# Minibinder design against a Panacea domain-containing protein

The binder covers a surface of helices and loops on a Panacea domain-containing protein from uncultured Dubosiella sp. This surface combines exposed aromatic rings, a small hydrophobic patch and positively charged side chains. The 90-residue minibinder meets it with its second and third helices. All structures and binding effects described here are computed, and none are measured.

Target sequence: MYHAEDIAIYIVNYCNKKRMDITNLKLQKLLYFIQGGFFIMFDEPCFQEDIQCWQYGPVVASVYSSFRKYGSGPIPEIKTIEEYDFNTQEFINKDWDFSFKVGSHETVINVILEDLAKLSAYELVDITHRQHPWKDNYEPYHRNVIPNEEMRSFFRRKLDE

Starting binder: KFIAFFEEDVEELFEAAAKYLYNEDPDIFGDFDFDFDDIDFDDLTFEEFSELYEIVLDKLGPYFTDKQFHILVKAYFDVEDEYFEELENQ

Predicted starting complex, target first:
């Protein structure tokens, strides 16, 4: 199981290498579909963070907050991360040092990104609005957590079809 | 005052879209008591703002450019964040 922010940076760098624009909104939808892909292929979540049910689709709140500084615009390639150094009481930059634990994890993510990363934000949002994990958990003026079991059940049911 | 953080360009885009829809079919707004000739977002509750946003983006979502859609949704989330922050601080 990974940290969602590492998967987010992987997605951002994948899109930049492919010369596809990636934004905070699209990033959230792709994280949701990657989590679904892991339920399909491995019967387990990709990342440990909860996915919340927002008005315009699923969101990983901590990742949304981390990428808030890019506003609604494109996110550039990310080679370093900021870390707070309690000794100096300053933020410092460290290299992003990430690798997948299993090669098939990266392969599944790349397949999903190849299919979905070029879709518009509206298209990605629209797809999520039509799916039960969002529909069954959406409550106006709330940010309910989408339970992992509901995502697992929904995505694995598609596998049986 | 949840709308106070709208950037000028975003407010103008949303206002133009809402006025366009009202002129095309006022009935889609139902019983909204709202002056579409002089939109004052400061007078809306968050619930009214959210409903108005839902109507506009439901009807015009596919017709916004991808850039416009991103701007509108980000602006909505900024207002919603402020709403939740105020609830937590009460």
């Amino acid at each position: 199981m990974y940290h969602a922010e590492d998967i987010a940076i992987y997605i951002v760098n994948y899109c930049n290498k492919k010369r596809m624009d990636i934004t905070n909104l699209k990033l959230q939808k792709l994280l949701y579909f990657i989590q679904g892909g892991f339920f399909i292929m491995f019967d387990e979540p990709c990342f440990q963070e909860d996915i919340q049910c927002w008005q315009y689709g699923p969101v990983v709140a901590s990742v949304y907050s981390s990428f808030r500084k890019y506003g609604s615009g494109p996110i550039p390639e990310i080679k370093t991360i900021e870390e707070y150094d309690f000794n100096t009481q300053e933020f410092i930059n460290k290299d992003w040092d990430f690798s997948f634990k299993v090669g098939s994890h990266e392969t599944v993510i790349n397949v999903i990104l190849e299919d979905l990363a070029k879709l518009s934000a509206y298209e990605l949002v629209d797809i999520t609005h039509r799916q039960h994990p969002w529909k069954d958990n959406y409550e106006p003026y709330h940010r309910n957590v989408i339970p992992n079991e509901e995502m697992r059940s929904f995505f694995r049911r598609k596998l049986d079809e | 005052k949840f709308i106070a953080f709208f950037e000028e360009d975003v407010e103008e885009l949303f206002e133009a879209a809402a006025k366009y829809l009202y002129n095309e079919d006022p009935d889609i707004f139902g019983d909204f008591d709202f002056d579409f000739d002089d939109i004052d977002f400061d007078d809306l509750t968050f619930e009214e703002f959210s409903e108005l946003y839902e109507i506009v983006l439901d009807k015009l979502g596919p017709y916004f450019t991808d850039k416009q859609f991103h701007i509108l949704v980000k602006a909505y989330f900024d207002v919603e964040d402020e709403y939740f922050e105020e609830l937590e601080n009460q």

Substitutions are always in the binder. Each round modifies the incumbent, the best design so far, and is compared with it.

## Round 1: positions 66, 77 and 80

The substitutions are p.Asp66Ser, p.Phe77Leu and p.Glu80Leu. Asp66 touches target Ser120 and hydrogen-bonds to the backbone of target Ala121. Phe77 lies against target Trp54, Tyr56 and Tyr64, and Glu80 forms a salt bridge with target Arg143.

From what the model says, this set likely diminishes binding greatly, and the starting design stays. The variant has no reliable pose. Losing acidic groups and an aromatic ring together may be responsible, but their effects cannot be separated.

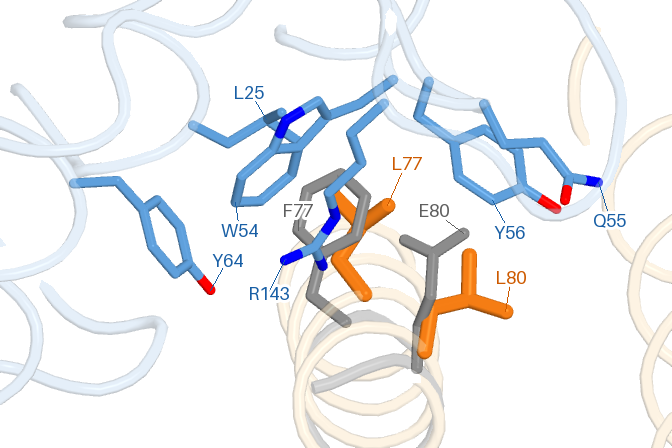
p.Phe77Leu and p.Glu80Leu overlaid on the earlier pose, with old side chains gray, new ones orange, and target residues including Trp54, Tyr64 and Arg143 blue. Throughout, dashed lines are the polar contacts of just the one model drawn; some don't hold up in repeat predictions, and the text doesn't count them.

## Round 2: positions 73, 81 and 84

This round combines p.Val73Phe, p.Asp81Arg and p.Phe84Leu. Val73 nestles against target Leu25 and Tyr56, Asp81 pairs with target Arg68 and Arg143, and Phe84 rests on target Tyr141, His142 and Arg143.

The predicted verdict is strongly destabilizing for binding, so the set is dropped. The model cannot place the variant with confidence. Plausibly, phenylalanine crowds the space that valine fills, and the new arginine is repelled by the target's arginines.

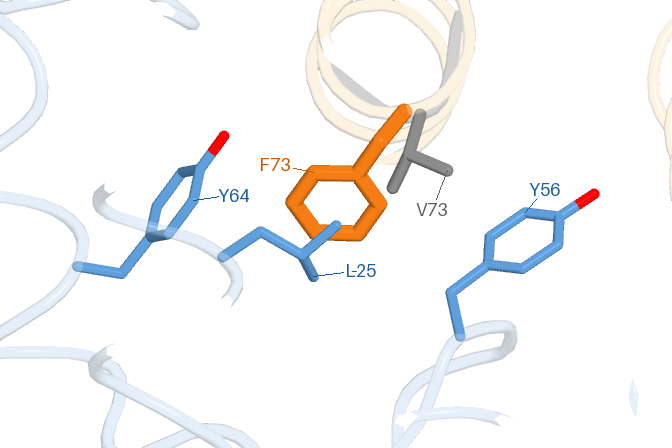
p.Val73Phe overlaid on the earlier pose beside target Leu25, Tyr56 and Tyr64.

## Round 3: position 71

The substitution p.Ile71Val shortens a helix 3 side chain that only grazes target Ser72.

The likely effect is that binding gets neither stronger nor weaker, and Ile71 stays. Valine brushes the same serine, so the missing methyl group probably contributes little.

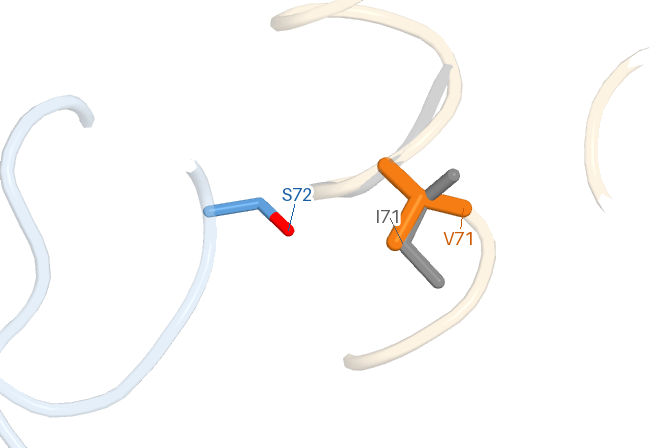
p.Ile71Val beside target Ser72.

## Round 4: positions 46, 78, 80 and 81

Here p.Phe46Trp accompanies p.Asp78Ser, p.Glu80Tyr and p.Asp81Trp. Phe46 leans on target Tyr141, while the acidic residues form salt bridges with target Arg68 and Arg143.

The model suggests that binding diminishes sharply, and the incumbent stands. No dependable pose emerges. Aromatic rings can stack on arginine, but here they seem a poor exchange for complementary charge, and their bulk may also interfere.

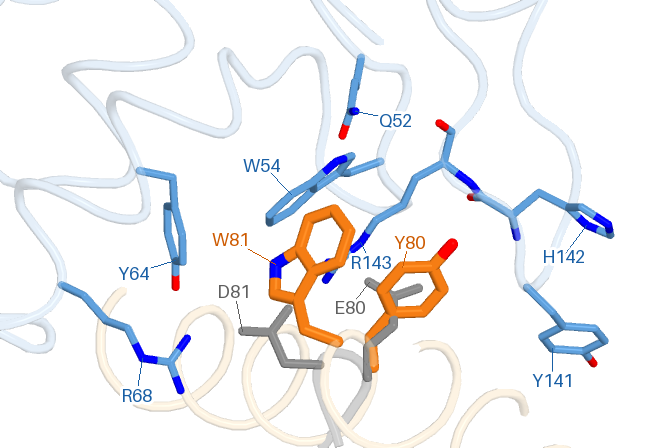
p.Asp81Trp and p.Glu80Tyr overlaid on the earlier pose near target Trp54, Arg68, Tyr141 and Arg143.

## Round 5: position 54

The substitution p.Glu54Lys reverses a charge on helix 2, where the glutamate makes only glancing contact with target Gln55 and Tyr56.

The predicted verdict is stabilizing for binding, and this variant becomes the incumbent. Lys54 skims the same residues and target Tyr138, while binder Tyr53 now settles against target Tyr56. The gain belongs to this substitution and may come through that neighboring tyrosine, since the lysine's own light contacts do not explain it.

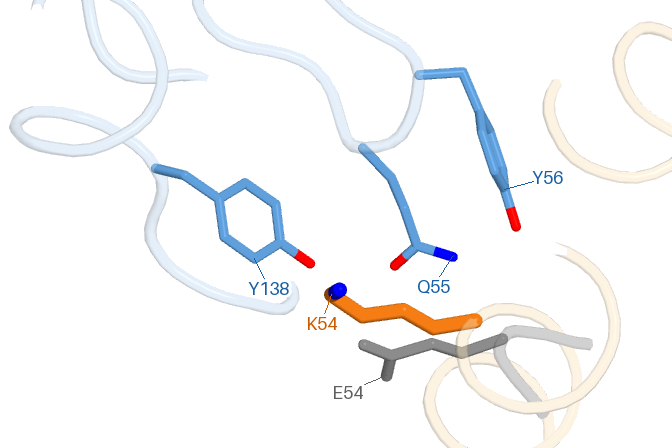
p.Glu54Lys near target Gln55, Tyr56 and Tyr138.

## Round 6: positions 70, 74 and 77

The set is p.His70Gln, p.Lys74Phe and p.Phe77Asn. His70 hydrogen-bonds to target Thr23 and touches target Leu25, Lys26 and Ala121. Lys74 lies over target Gly71 and Ser72, and Phe77 sits among the target's aromatic rings.

The likely effect is that binding gets stronger, and all three are carried forward. Gln70 keeps the bond to Thr23. Phe74 extends its position's reach to target Tyr64 and Arg68, and Asn77 hydrogen-bonds to that tyrosine while still touching target Trp54. Giving Tyr64 both a ring and a polar partner may help, though no substitution is isolated.

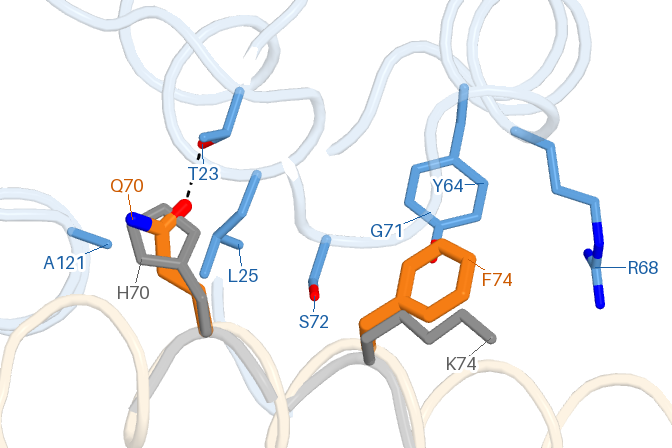
p.His70Gln and p.Lys74Phe with target Thr23, Tyr64, Arg68, Ser72 and Ala121.

## Round 7: positions 27, 30, 71 and 84

The loop substitutions p.Asp27Glu and p.Gly30Asp come with p.Ile71Asp and p.Phe84Ile. Neither loop residue has a lasting target contact. Ile71 grazes target Ser72, and Phe84 covers target Tyr141 through Arg143.

From what the model says, the combination likely enhances binding, and it becomes the incumbent. Asp71 hydrogen-bonds to Ser72, Ile84 retains Tyr141 and Arg143, and the loop still makes no steady contact. Binder Asp66 gains a salt bridge to target Lys26. Target Tyr141 trades contacts with binder Ser50 and Glu51 for hydrogen bonds with binder Glu47 and Glu80. Better polar pairing is a plausible cause, with credit shared across the set.

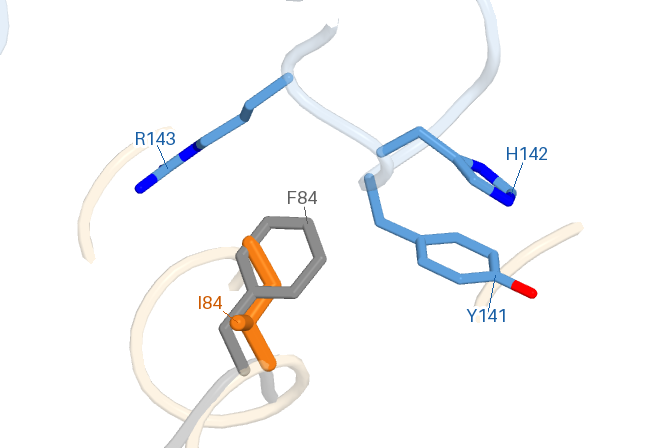
p.Phe84Ile against target Tyr141, His142 and Arg143.

## Round 8: position 62

The substitution p.Pro62Lys replaces a helix 2 proline that rests on target Tyr122.

The predicted verdict is neutral for binding, and proline stays. Lysine touches the same ring, presumably through its hydrocarbon stem. The hydrogen bonds from binder Glu47 and Glu80 to target Tyr141 disappear without evident cost.

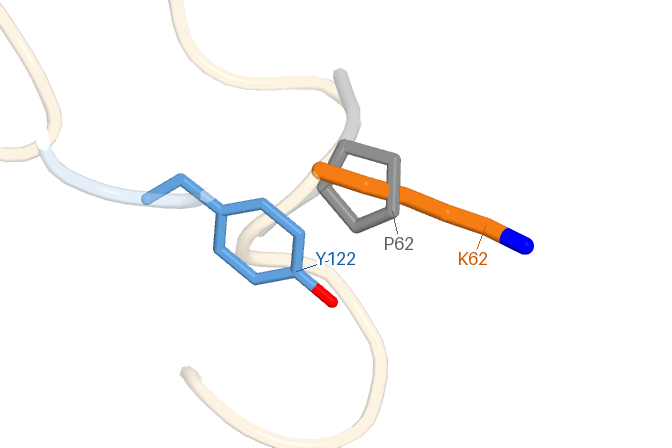
p.Pro62Lys beside target Tyr122.

## Round 9: position 18

The substitution p.Ala18Leu enlarges a helix 1 residue with no persistent target contact.

Binding is expected to get neither stronger nor weaker, so alanine stays. Leucine also remains off the interface, which probably explains the result, although backbone hydrogen bonds to target Tyr56 and Tyr141 lapse.

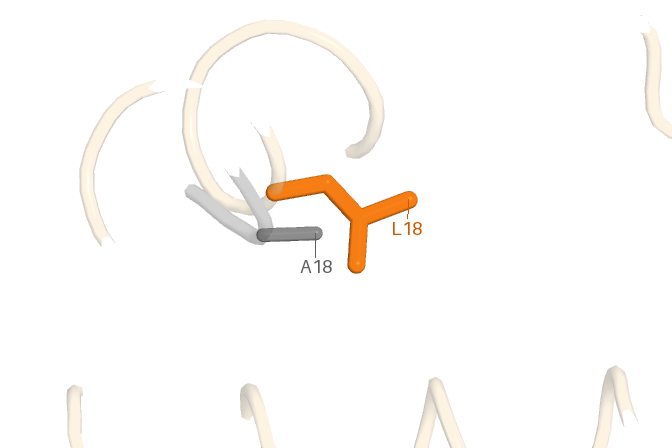
p.Ala18Leu, with no target residue close enough to draw.

## Round 10: positions 69, 71 and 74

This round makes p.Phe69Val, p.Asp71Tyr and p.Phe74Ser. Phe69 fills the patch formed by target Leu25, Ala121, Tyr122 and Val125. Asp71 bonds to target Ser72, and Phe74 covers target Tyr64, Gly71 and Ser72.

The model indicates that binding likely diminishes greatly, and the set is discarded. Val69 and Ser74 scarcely reach the target, and Tyr71 touches Ser72 without a hydrogen bond. The binder shifts, and its Glu47 leaves target Tyr141. Underfilling the hydrophobic patch is a likely contributor, though the other substitutions may share the blame.

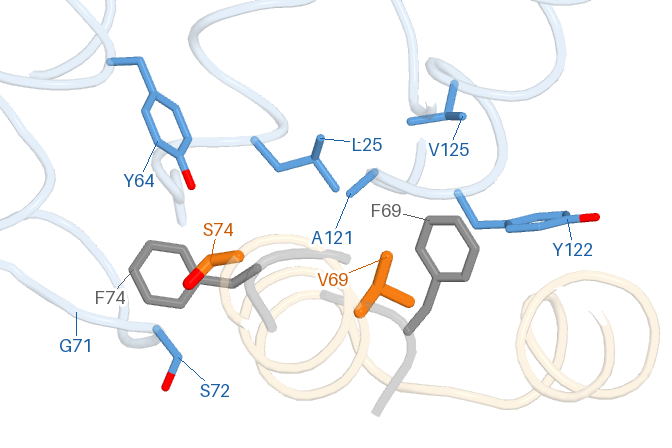
p.Phe69Val and p.Phe74Ser with target Leu25, Tyr64, Ser72, Tyr122 and Val125.

## Round 11: positions 70, 73, 74 and 77

The substitutions are p.Gln70His, p.Val73Thr, p.Phe74Lys and p.Asn77Glu. Gln70 bonds to target Thr23, and Val73 touches target Leu25 and Tyr56. Phe74 and Asn77 both meet target Tyr64, and Asn77 also has a backbone hydrogen bond with target Arg143.

The predicted verdict is destabilizing for binding, and the incumbent holds. His70 and Thr73 preserve their positions' contacts. Lys74 misses Tyr64, while Glu77 bonds to it but loses Arg143. Binder Asp66 separates from target Lys26 and Ser120. These losses, plus threonine's hydroxyl in a hydrophobic spot, may account for the decline.

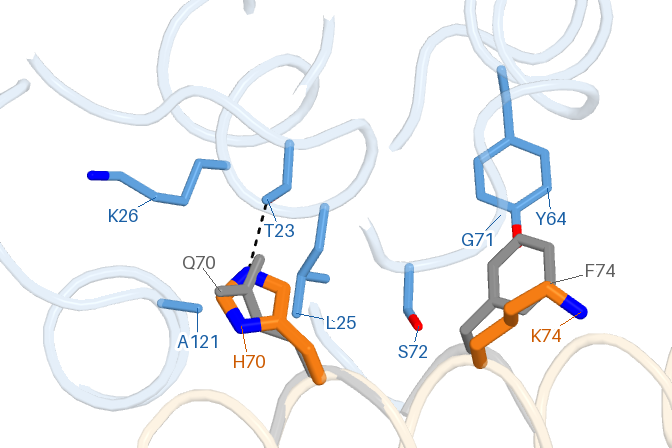
p.Gln70His and p.Phe74Lys with target Thr23, Leu25, Tyr64, Gly71 and Ser72.

## Round 12: positions 70, 73, 77 and 81

Here p.Gln70His, p.Val73Thr and p.Asn77Glu recur, now with p.Asp81Arg. The original residues engage target Thr23, Leu25 and Tyr64, respectively, and Asp81 bridges target Arg68 and Arg143.

The likely effect is that binding gets weaker, and nothing is kept. Arg81 brings positive charge close to Arg68, Glu77 loses Tyr64, and binder Asp66 again leaves target Lys26. Repulsion probably contributes, but the substitutions shared with round 11 could also be responsible.

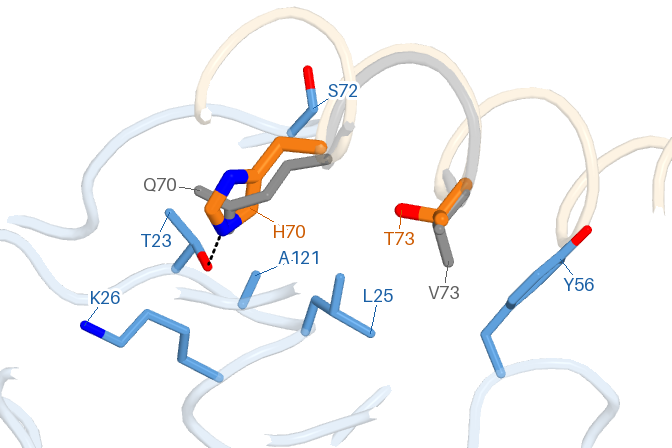
p.Gln70His and p.Val73Thr with target Thr23, Leu25, Tyr56 and Ala121.

## Round 13: positions 58, 61 and 76

The set is p.Asp58His, p.Gly61Ala and p.Tyr76Arg. Asp58 and Gly61 lightly brush target Tyr122. Tyr76 lies against target Gln55 and Tyr56 and hydrogen-bonds to the glutamine.

From what the model says, binding likely diminishes substantially, so the incumbent remains. His58 has no stable contact, and Ala61 presses on Tyr122. Arg76 keeps the hydrogen bond and the Tyr56 contact but no longer packs against Gln55. Binder Glu47 loses target Tyr141, and binder Ser50 loses its backbone bond with Gln55. The missing ring or the added methyl may unsettle helix 2.

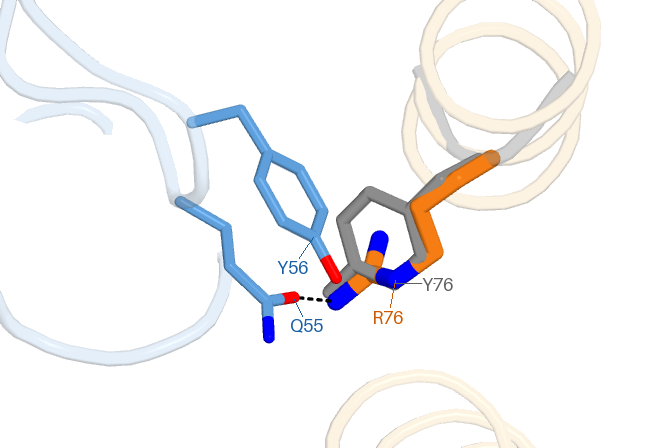
p.Tyr76Arg beside target Gln55 and Tyr56.

## Round 14: positions 47, 74 and 78

This round combines p.Glu47Met, p.Phe74Asn and p.Asp78Thr. Glu47 hydrogen-bonds to target Tyr141, Phe74 spans target Tyr64, Gly71 and Ser72, and Asp78 pairs with target Arg68.

The predicted verdict is neutral for binding, and the set is not adopted. Met47 lies against target Pro140 and Tyr141, Asn74 retains only Gly71 and Ser72, and Thr78 makes no steady contact. Either methionine's packing offsets the losses, or the ring at 74 and the charge at 78 matter less than their contacts suggest.

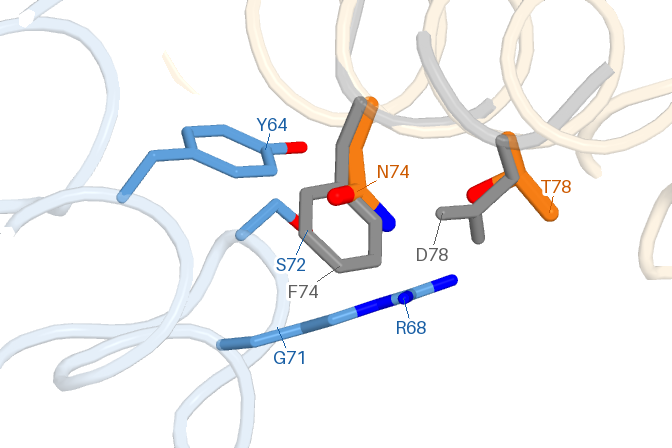
p.Phe74Asn and p.Asp78Thr near target Tyr64, Arg68, Gly71 and Ser72.

## Round 15: positions 53, 57 and 70

The substitutions are p.Tyr53Leu, p.Leu57Ile and p.Gln70Arg. Tyr53 and Leu57 both rest on target Tyr56, while Gln70 bonds to target Thr23 and touches target Ala121.

The likely effect is that binding gets neither stronger nor weaker, and the incumbent stays. Leu53 loses Tyr56, Ile57 keeps it, and Arg70 reaches the backbone of target Ser72. Binder Phe46 and Glu47 leave target Tyr141, but binder Ser50 and Asp58 gain hydrogen bonds to Tyr141 and Tyr56, respectively. Gains and losses may roughly cancel.

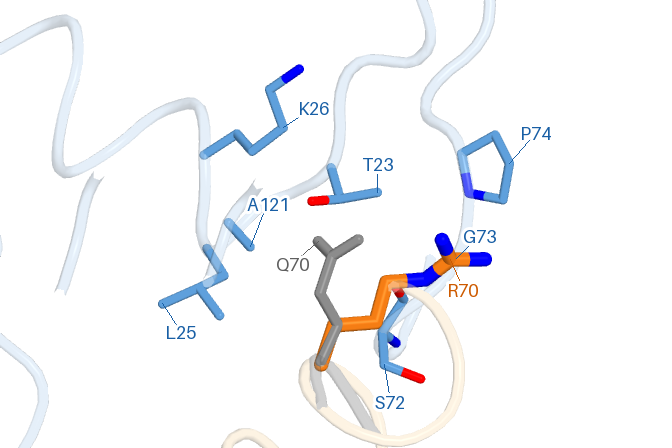
p.Gln70Arg with target Thr23, Ser72 and Ala121.

## Final design

The best design comes from round 7 and carries p.Asp27Glu, p.Gly30Asp, p.Glu54Lys, p.His70Gln, p.Ile71Asp, p.Lys74Phe, p.Phe77Asn and p.Phe84Ile. Its interface is modelled with confidence, and its predicted binding is far better than that of the starting design.

Final binder: KFIAFFEEDVEELFEAAAKYLYNEDPEIFDDFDFDFDDIDFDDLTFEEFSELYKIVLDKLGPYFTDKQFQDLVFAYNDVEDEYIEELENQ

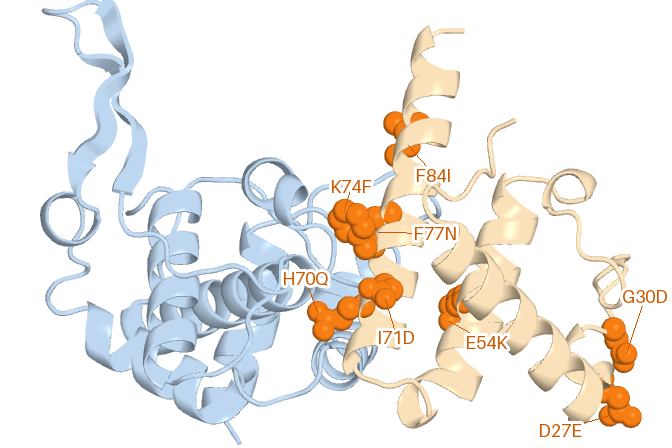
The final complex, with the target pale blue, the binder pale orange and side chains that differ from the start as orange spheres.

## What this target wants

The predictions favor a hydrophobic center on binder helix 3: a large ring at 69 for target Leu25, Ala121, Tyr122 and Val125, a compact nonpolar residue at 73, and tyrosine at 76 for target Gln55 and Tyr56. Around it, they favor acids at 66 for target Lys26 and at 80 and 81 for the target's arginines. Hydrogen-bonding side chains suit 70, 71 and 77, facing target Thr23, Ser72 and Tyr64, respectively. Binder Phe46, Glu47 and Ile84 cover target Tyr141.

Lysine at 54 is the only gain traced to a single substitution, so the other preferences rest on combined changes. Positions 18 and 62 tolerate the replacements tried, and Phe74 and Asp78 appear replaceable in at least one combination. The predictions argue against shrinking Phe69, making Val73 bulky or polar, replacing Tyr76 with arginine, and removing or reversing the negative charges at 80 and 81.